# Antibody Fv substitutions against a bacterial EthD domain-containing protein

Target sequence: MHRLTVLYPPPADEAHFREYYVGTHLPLAAKLPGLRQSQYSFDVASLGGQPRYFAVFHADFDSAEAMAAALGSEAGRAVAADVPNYATGGVEMIHYPLS

Starting Fv, with heavy (HC) and light (LC) chains each numbered sequentially: VH: QVQLVQSGAEVKKPGSSVKVSCKASGYTFTSYTIHWVRQAPGQGLEWIGYIRPKYGYTEYNQKFKDKATITADESTNTAYMELSSLRSEDTAVYYCARVRFAFDYWGQGTLVTVSS VL: DIQMTQSPSTLSASVGDRVTITCSASSSVNFIHWYQQKPGKAPKLLIYTTSKLASGVPARFSGSGSGTEFTLTISSLQPDDFATYYCHQSYGMPWTFGQGTKVEVK

Folding the sequences together gives this model.
């Protein structure tokens, strides 16, 4: 199992982010081929001071190759192209194997 | 009813600083960002930056990053902007505004006049 | 930075006229917003996300456009509509406004 984690710094317009992400972006992400499961959260807290992130998203795939194929697909390109429509604070993406 | 009430006009000397307040009411203060916009006399609107009142996250227009400091106090539902090292070119009306898709509510503006 | 350019800078019109203001972005944006400002007053939101009327805004105001070209239209100008209008993009940082369009009595 391989996990993609997407972290979003706070955007300039949180209300737009919440509405657009749930109503438009997540439906696009749900079309990723090979997606096993996904979860998201808003209002991410920090244990040590100021939070760096507003939102987090997790997507699980069978392997790093399956994740790469999903991101390189038509659906994956549509997801990537949509990010600027809501993420004015940018986006950080990491991935790793699950033990 | 959403309302943003700003502190009164200020007359300042070059080199000093000023802190403008913006008290919010009629909504959950931590649910929306507060932005600051300036308007020099006879000029258009210029975006300064914003604060996310929950946890105090800020971003600034690069032009103002060494001029403006934006803060918020959740206990009083008040945002602040401090302008440092004032110059005559900083003479403007300064607005706070709430963002929900757009600047949907504005403060009445605070005139800051910098003169020798 | 995304530069917003309004046209015209000044527009002379009479009550009852159809008024059209354009806003051009230097690169593609997802949507824009329009504000009305009268002398000595804060700006007031008219239209958000290109075409949606803000609460309490009369139906004679409308907005349209996409990509880099956007318009604000007043279908029949009323005395209350003589003001300065600004477009605004919230897509790219820094957020930027058009230079303004003053609609004045002919």

All structures and effects reported here came from computational prediction, not measurement.

## Trial 1

HC H35->R, LC F31->I and LC Y91->W together were predicted to bind far worse than the parent sequence. HC H35 had hydrogen-bonded to the backbone of target A12, while LC F31 and Y91 had rested against target H16 and P84. The variant could not be placed reliably, so its contacts were unknown.

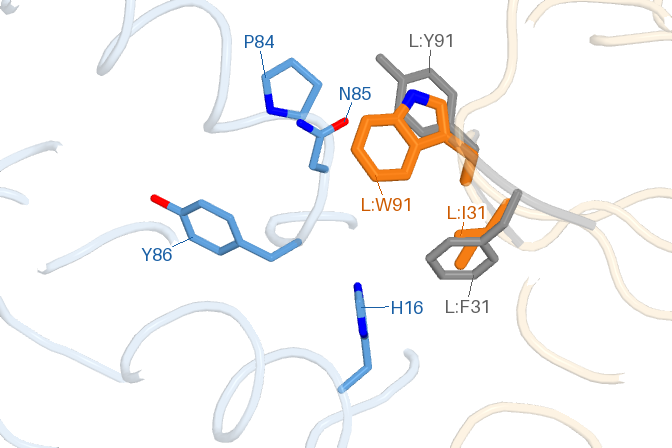
LC Y91->W and F31->I near target H16 and P84, with old side chains gray, new ones orange and target residues blue. These views use one predicted model apiece and draw its polar contacts as dashes; some don't hold up in repeat predictions, and the text doesn't count them.

## Trial 2

Combining HC R100->G with LC S90->R was expected to hurt greatly. HC R100 had only grazed target D13 and A15, and LC S90 target T88. Those light contacts did not explain the lack of a dependable pose, though glycine may have loosened CDR-H3 or arginine crowded CDR-L3.

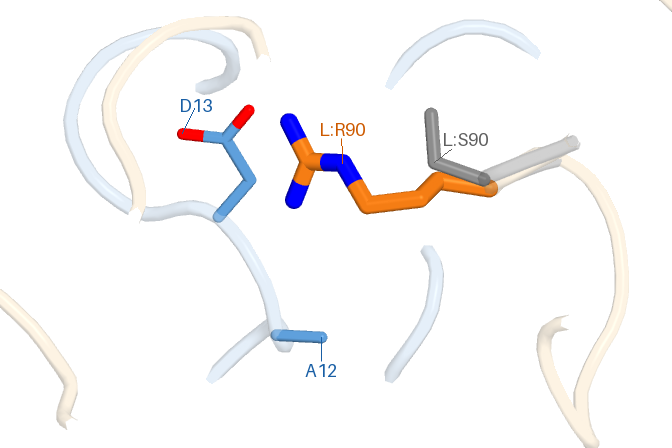
LC S90->R near target A12 and D13.

## Trial 3

A large drop in affinity was predicted for HC T33->V with HC H35->R. Both original CDR-H1 residues had hydrogen-bonded to the backbone of target A12. Valine lacked threonine's hydroxyl, and arginine may have been too long for the space. No trustworthy complex emerged.

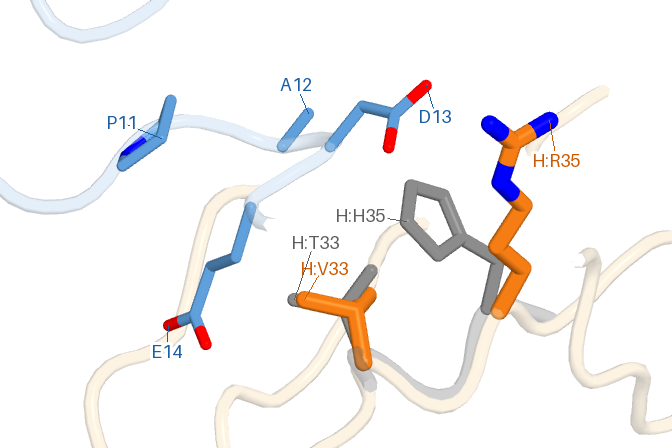
HC T33->V and H35->R beside target A12 and E14.

## Trial 4

With HC R52->Y, V99->G and F101->Y, the Fv was predicted to bind much worse. HC R52 had formed a salt bridge with target E14, HC V99 had touched target D13, and HC F101 had lain against target H16 and E19. Losing the charge pair was one possible cause, but the new pose was too uncertain to tell.

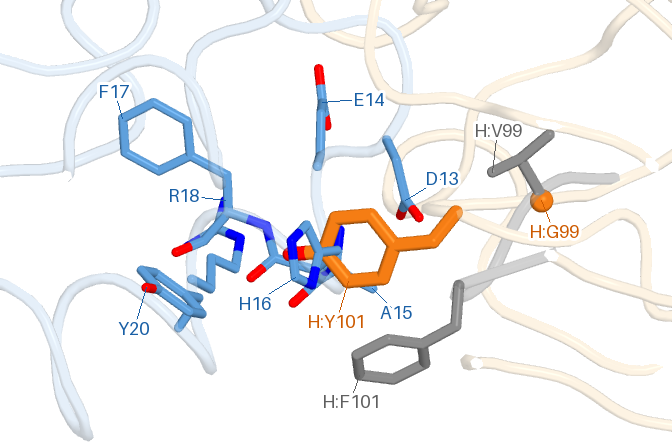
HC F101->Y and V99->G near target D13 and H16.

## Trial 5

HC V99->Y plus LC N30->H was expected to reduce affinity sharply. A bulky ring replaced the compact valine beside target D13, and histidine replaced an asparagine hydrogen-bonded to the backbone of target N85. Either may have fitted poorly, and the complex was left unresolved.

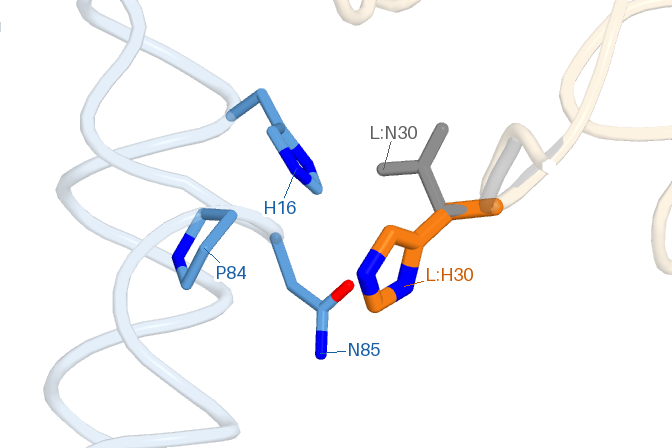
LC N30->H near target P84 and N85.

## Trial 6

HC T33->F, R52->Y and F101->S were together expected to hurt severely. They removed the hydroxyl near target A12, the positive charge paired with target E14 and the ring against target H16 and E19. Without a credible pose, these effects could not be separated.

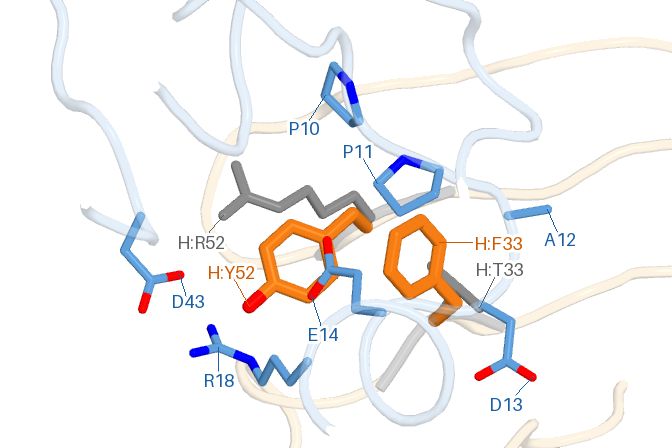
HC R52->Y and T33->F near target P10, A12 and E14.

## Trial 7

The variant carrying HC Y57->D, HC F101->L and LC Y91->Q was predicted to bind far worse. HC Y57 and LC Y91 had leaned on target P10 and P84. Aromatic faces often pair well with proline, which aspartate and glutamine probably could not match. Leucine also removed the ring beside target H16, and no reliable placement was found.

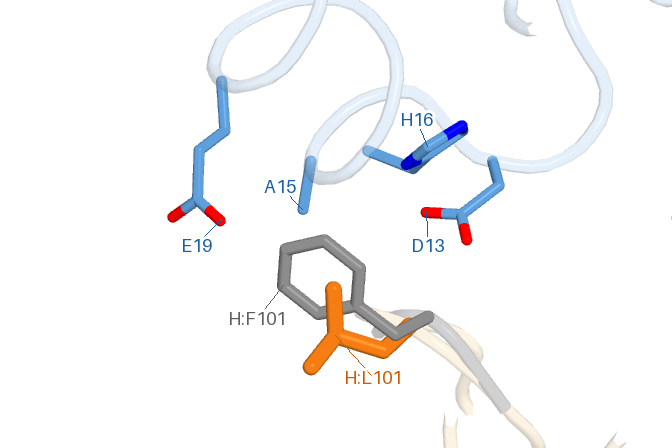
HC F101->L near target H16 and E19.

## Trial 8

Predicted affinity fell steeply with HC Y50->L and R52->M. In CDR-H2, Y50 had hydrogen-bonded to the backbone of target P10, and R52 had paired with target E14. The two nonpolar replacements could reproduce neither interaction, which may explain why the pose became uncertain.

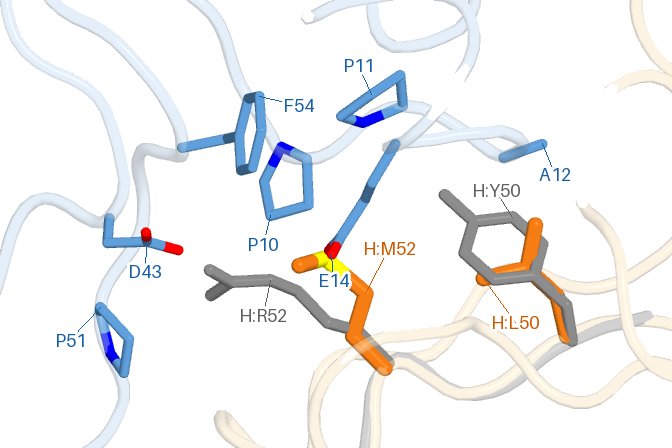
HC R52->M and Y50->L near target P10 and E14.

## Trial 9

HC Y32->R, G56->T and F101->L were expected to reduce affinity greatly. HC Y32 had covered target A15, HC G56 had brushed target Q50, and HC F101 had met target H16 and E19. Losing two rings or restricting the CDR-H2 backbone could have mattered, but there was no dependable structure to inspect.

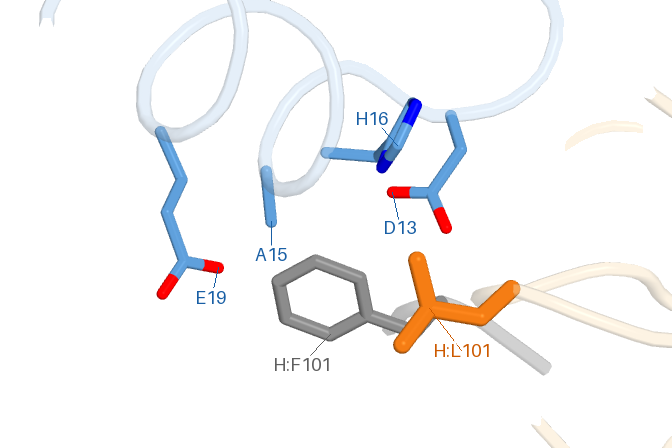
HC F101->L beside target A15, H16 and E19.

## Trial 10

HC H35->F, HC Y55->F and LC Y91->P were predicted to bind worse, though less drastically. HC F35 lost the contact with target A12, HC F55 stayed against target P51, and LC P91 met target N85 in place of P84. LC N30 gained a hydrogen bond to target N85, but HC Y50, HC Y57 and LC W95 lost packing along target P10–A12. A looser hold on that loop plausibly outweighed the gain.

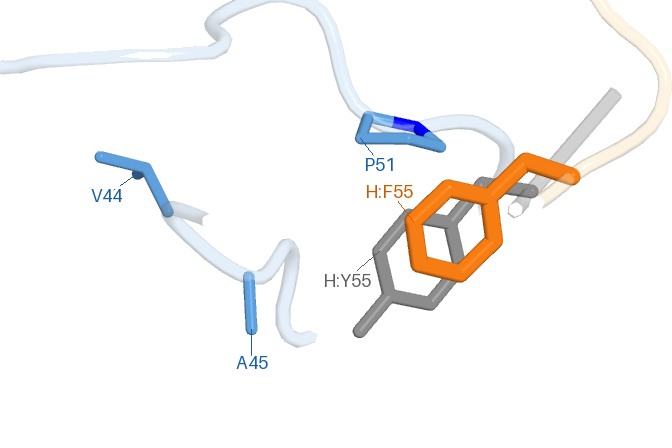
HC Y55->F near target V44, A45 and P51.

## Trial 11

Pairing HC R52->W with HC K54->H was expected to hurt badly. The arginine had formed the salt bridge to target E14, and the lysine had just reached target D13's fellow acidic loop residue, D43. Removing positive charge from this acidic area probably contributed, although the variant's position remained uncertain.

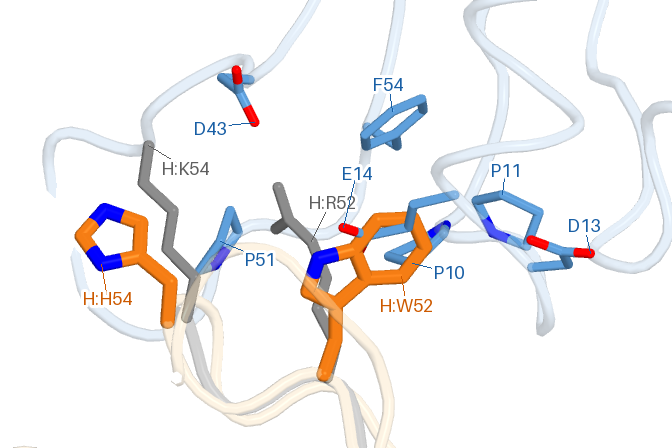
HC R52->W and K54->H near target E14 and D43.

## Trial 12

LC G92->S with LC M93->H was predicted to bind far better, and this variant became the parent sequence. In CDR-L3, M93 had only skimmed target A12 and T88, whereas H93 packed against A12 and hydrogen-bonded to its backbone. LC S92 touched A12 lightly, where glycine had made no lasting contact.

The pose shifted as well. HC T33 and H35 gave up their hydrogen bonds to target A12, HC Y50 gained packing and a hydrogen bond with target E14, and HC R52 came close to the like-charged target R18. The new histidine bond was a plausible source of the gain, but neither substitution was tested alone.

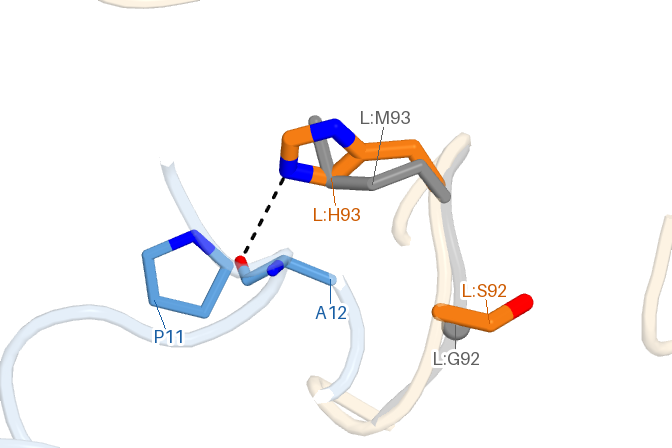
LC M93->H and G92->S beside target P11 and A12.

## Trial 13

Against the new parent sequence, HC Y55->R, LC S90->D and LC S92->N were expected to reduce affinity sharply. HC Y55 had covered the nonpolar target residues V44, A45 and P51, and LC S90 had hydrogen-bonded to target D13. Arginine probably suited that patch poorly, and aspartate may have repelled D13. No convincing pose was obtained.

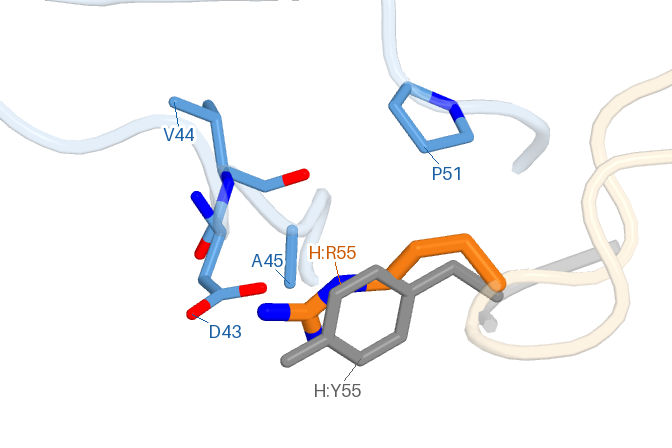
HC Y55->R near target V44, A45 and P51.

## Trial 14

Much weaker binding was predicted for HC Y55->K, HC F101->S and LC S90->F. These put a charge at the nonpolar patch, removed the ring against target E19 and eliminated the hydroxyl bonded to target D13. Any could have contributed, since the new contacts could not be established.

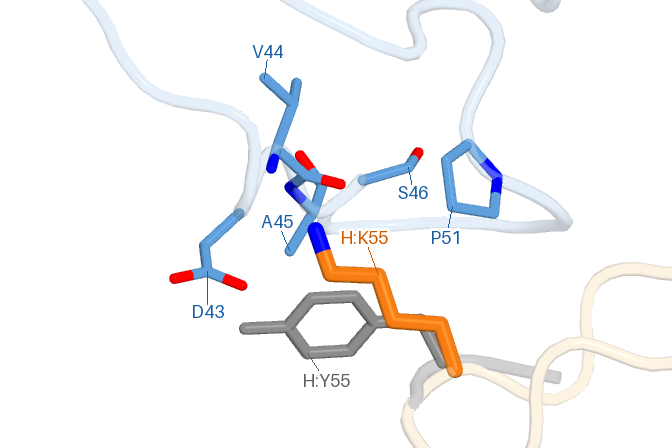
HC Y55->K near target V44, A45 and P51.

## Trial 15

HC Y55->F, HC G56->L and LC S90->G were expected to hurt greatly. Phenylalanine had preserved contact with target P51 in trial 10, so suspicion fell more on leucine replacing the glycine near target Q50, or on losing the serine bond to target D13. The pose was too doubtful to confirm either.

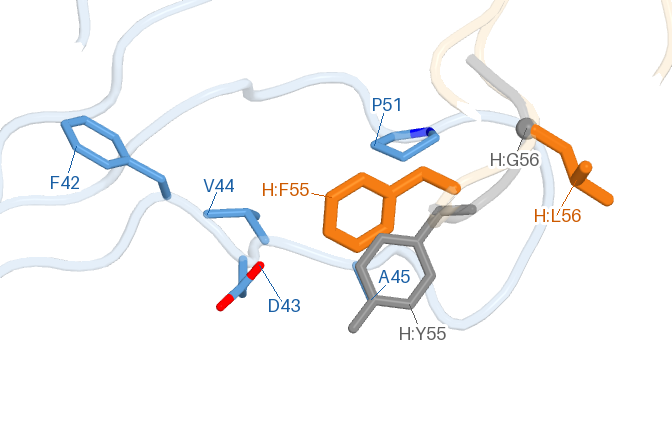
HC Y55->F and G56->L near target V44, A45 and P51.

## Trial 16

The combination of HC R52->Y, LC S90->F and LC S92->N was predicted to bind far worse, with no reliable pose. Tyrosine removed the like charge near target R18, but also the salt bridge to target E14, while phenylalanine could not hydrogen-bond to target D13. Any relief from repulsion was apparently outweighed.

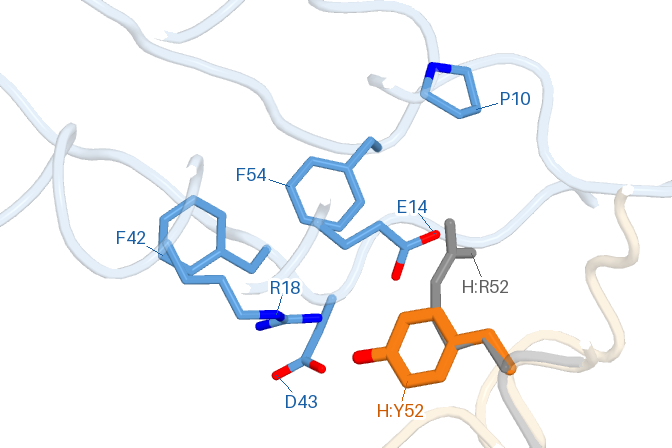
HC R52->Y near target E14, R18 and F54.

## Trial 17

HC S31->F, F101->H and A102->G were expected to enhance affinity, and all three were kept. HC H101 retained the packing against target E19 and added a hydrogen bond to it. Neither HC 31 nor HC 102 made steady target contact before or after. A ring able to bond with glutamate was the likeliest explanation, though indirect effects of the other two remained possible.

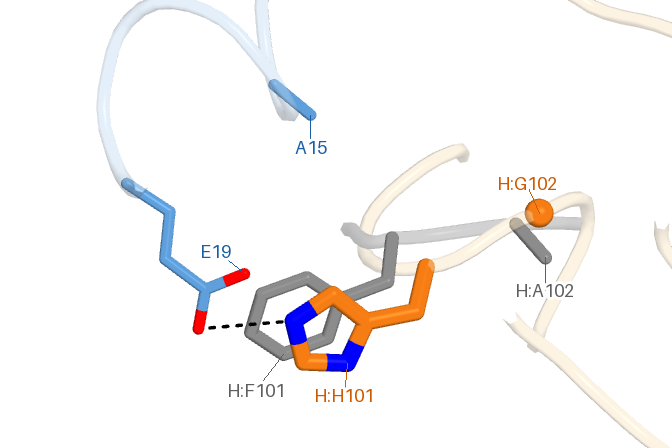
HC F101->H and A102->G near target A15 and E19.

## Best design

The best design combined the substitutions from trials 12 and 17. It had a confidently modelled interface and was predicted to bind far better than the starting Fv.

Final sequence: VH: QVQLVQSGAEVKKPGSSVKVSCKASGYTFTFYTIHWVRQAPGQGLEWIGYIRPKYGYTEYNQKFKDKATITADESTNTAYMELSSLRSEDTAVYYCARVRHGFDYWGQGTLVTVSS VL: DIQMTQSPSTLSASVGDRVTITCSASSSVNFIHWYQQKPGKAPKLLIYTTSKLASGVPARFSGSGSGTEFTLTISSLQPDDFATYYCHQSYSHPWTFGQGTKVEVK

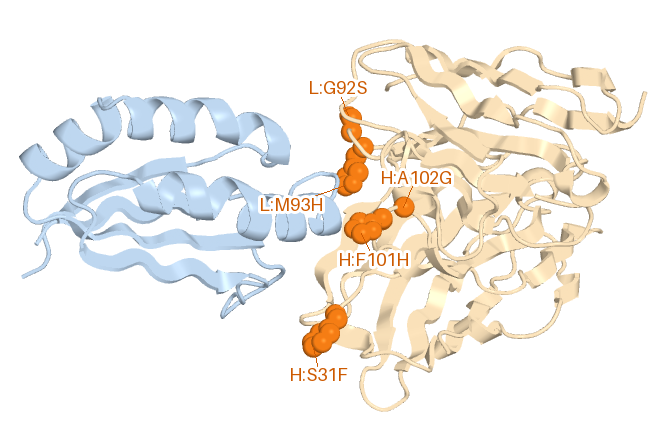
The whole final complex, with the target pale blue, the Fv pale orange and side chains that differ from the start as orange spheres.

## What the target wants

The predictions favored hydrogen-bonding partners for target A12 and D13. LC H93 and W95 packed against A12 and bonded to its backbone, while the small hydroxyl side chain of LC S90 bonded to D13. On the neighboring helix, they favored HC Y50 and the positive HC R52 at target E14, with the arginine also bridging to target D43, and the polar ring of HC H101 at target E19.

Aromatic side chains supplied much of the remaining contact: HC Y55 on target D43–A45, HC Y57 on target P10, Q50 and P51, LC F31 on target H16, and LC Y91 on target T88. HC T58 added hydrogen bonds to target Q50.

The predictions disfavored variants that replaced HC R52 or LC S90, put charges at HC 55 or 57, enlarged HC G56, or removed the ring at HC 101. Because substitutions always came in groups, these cautions rest on combinations rather than isolated effects.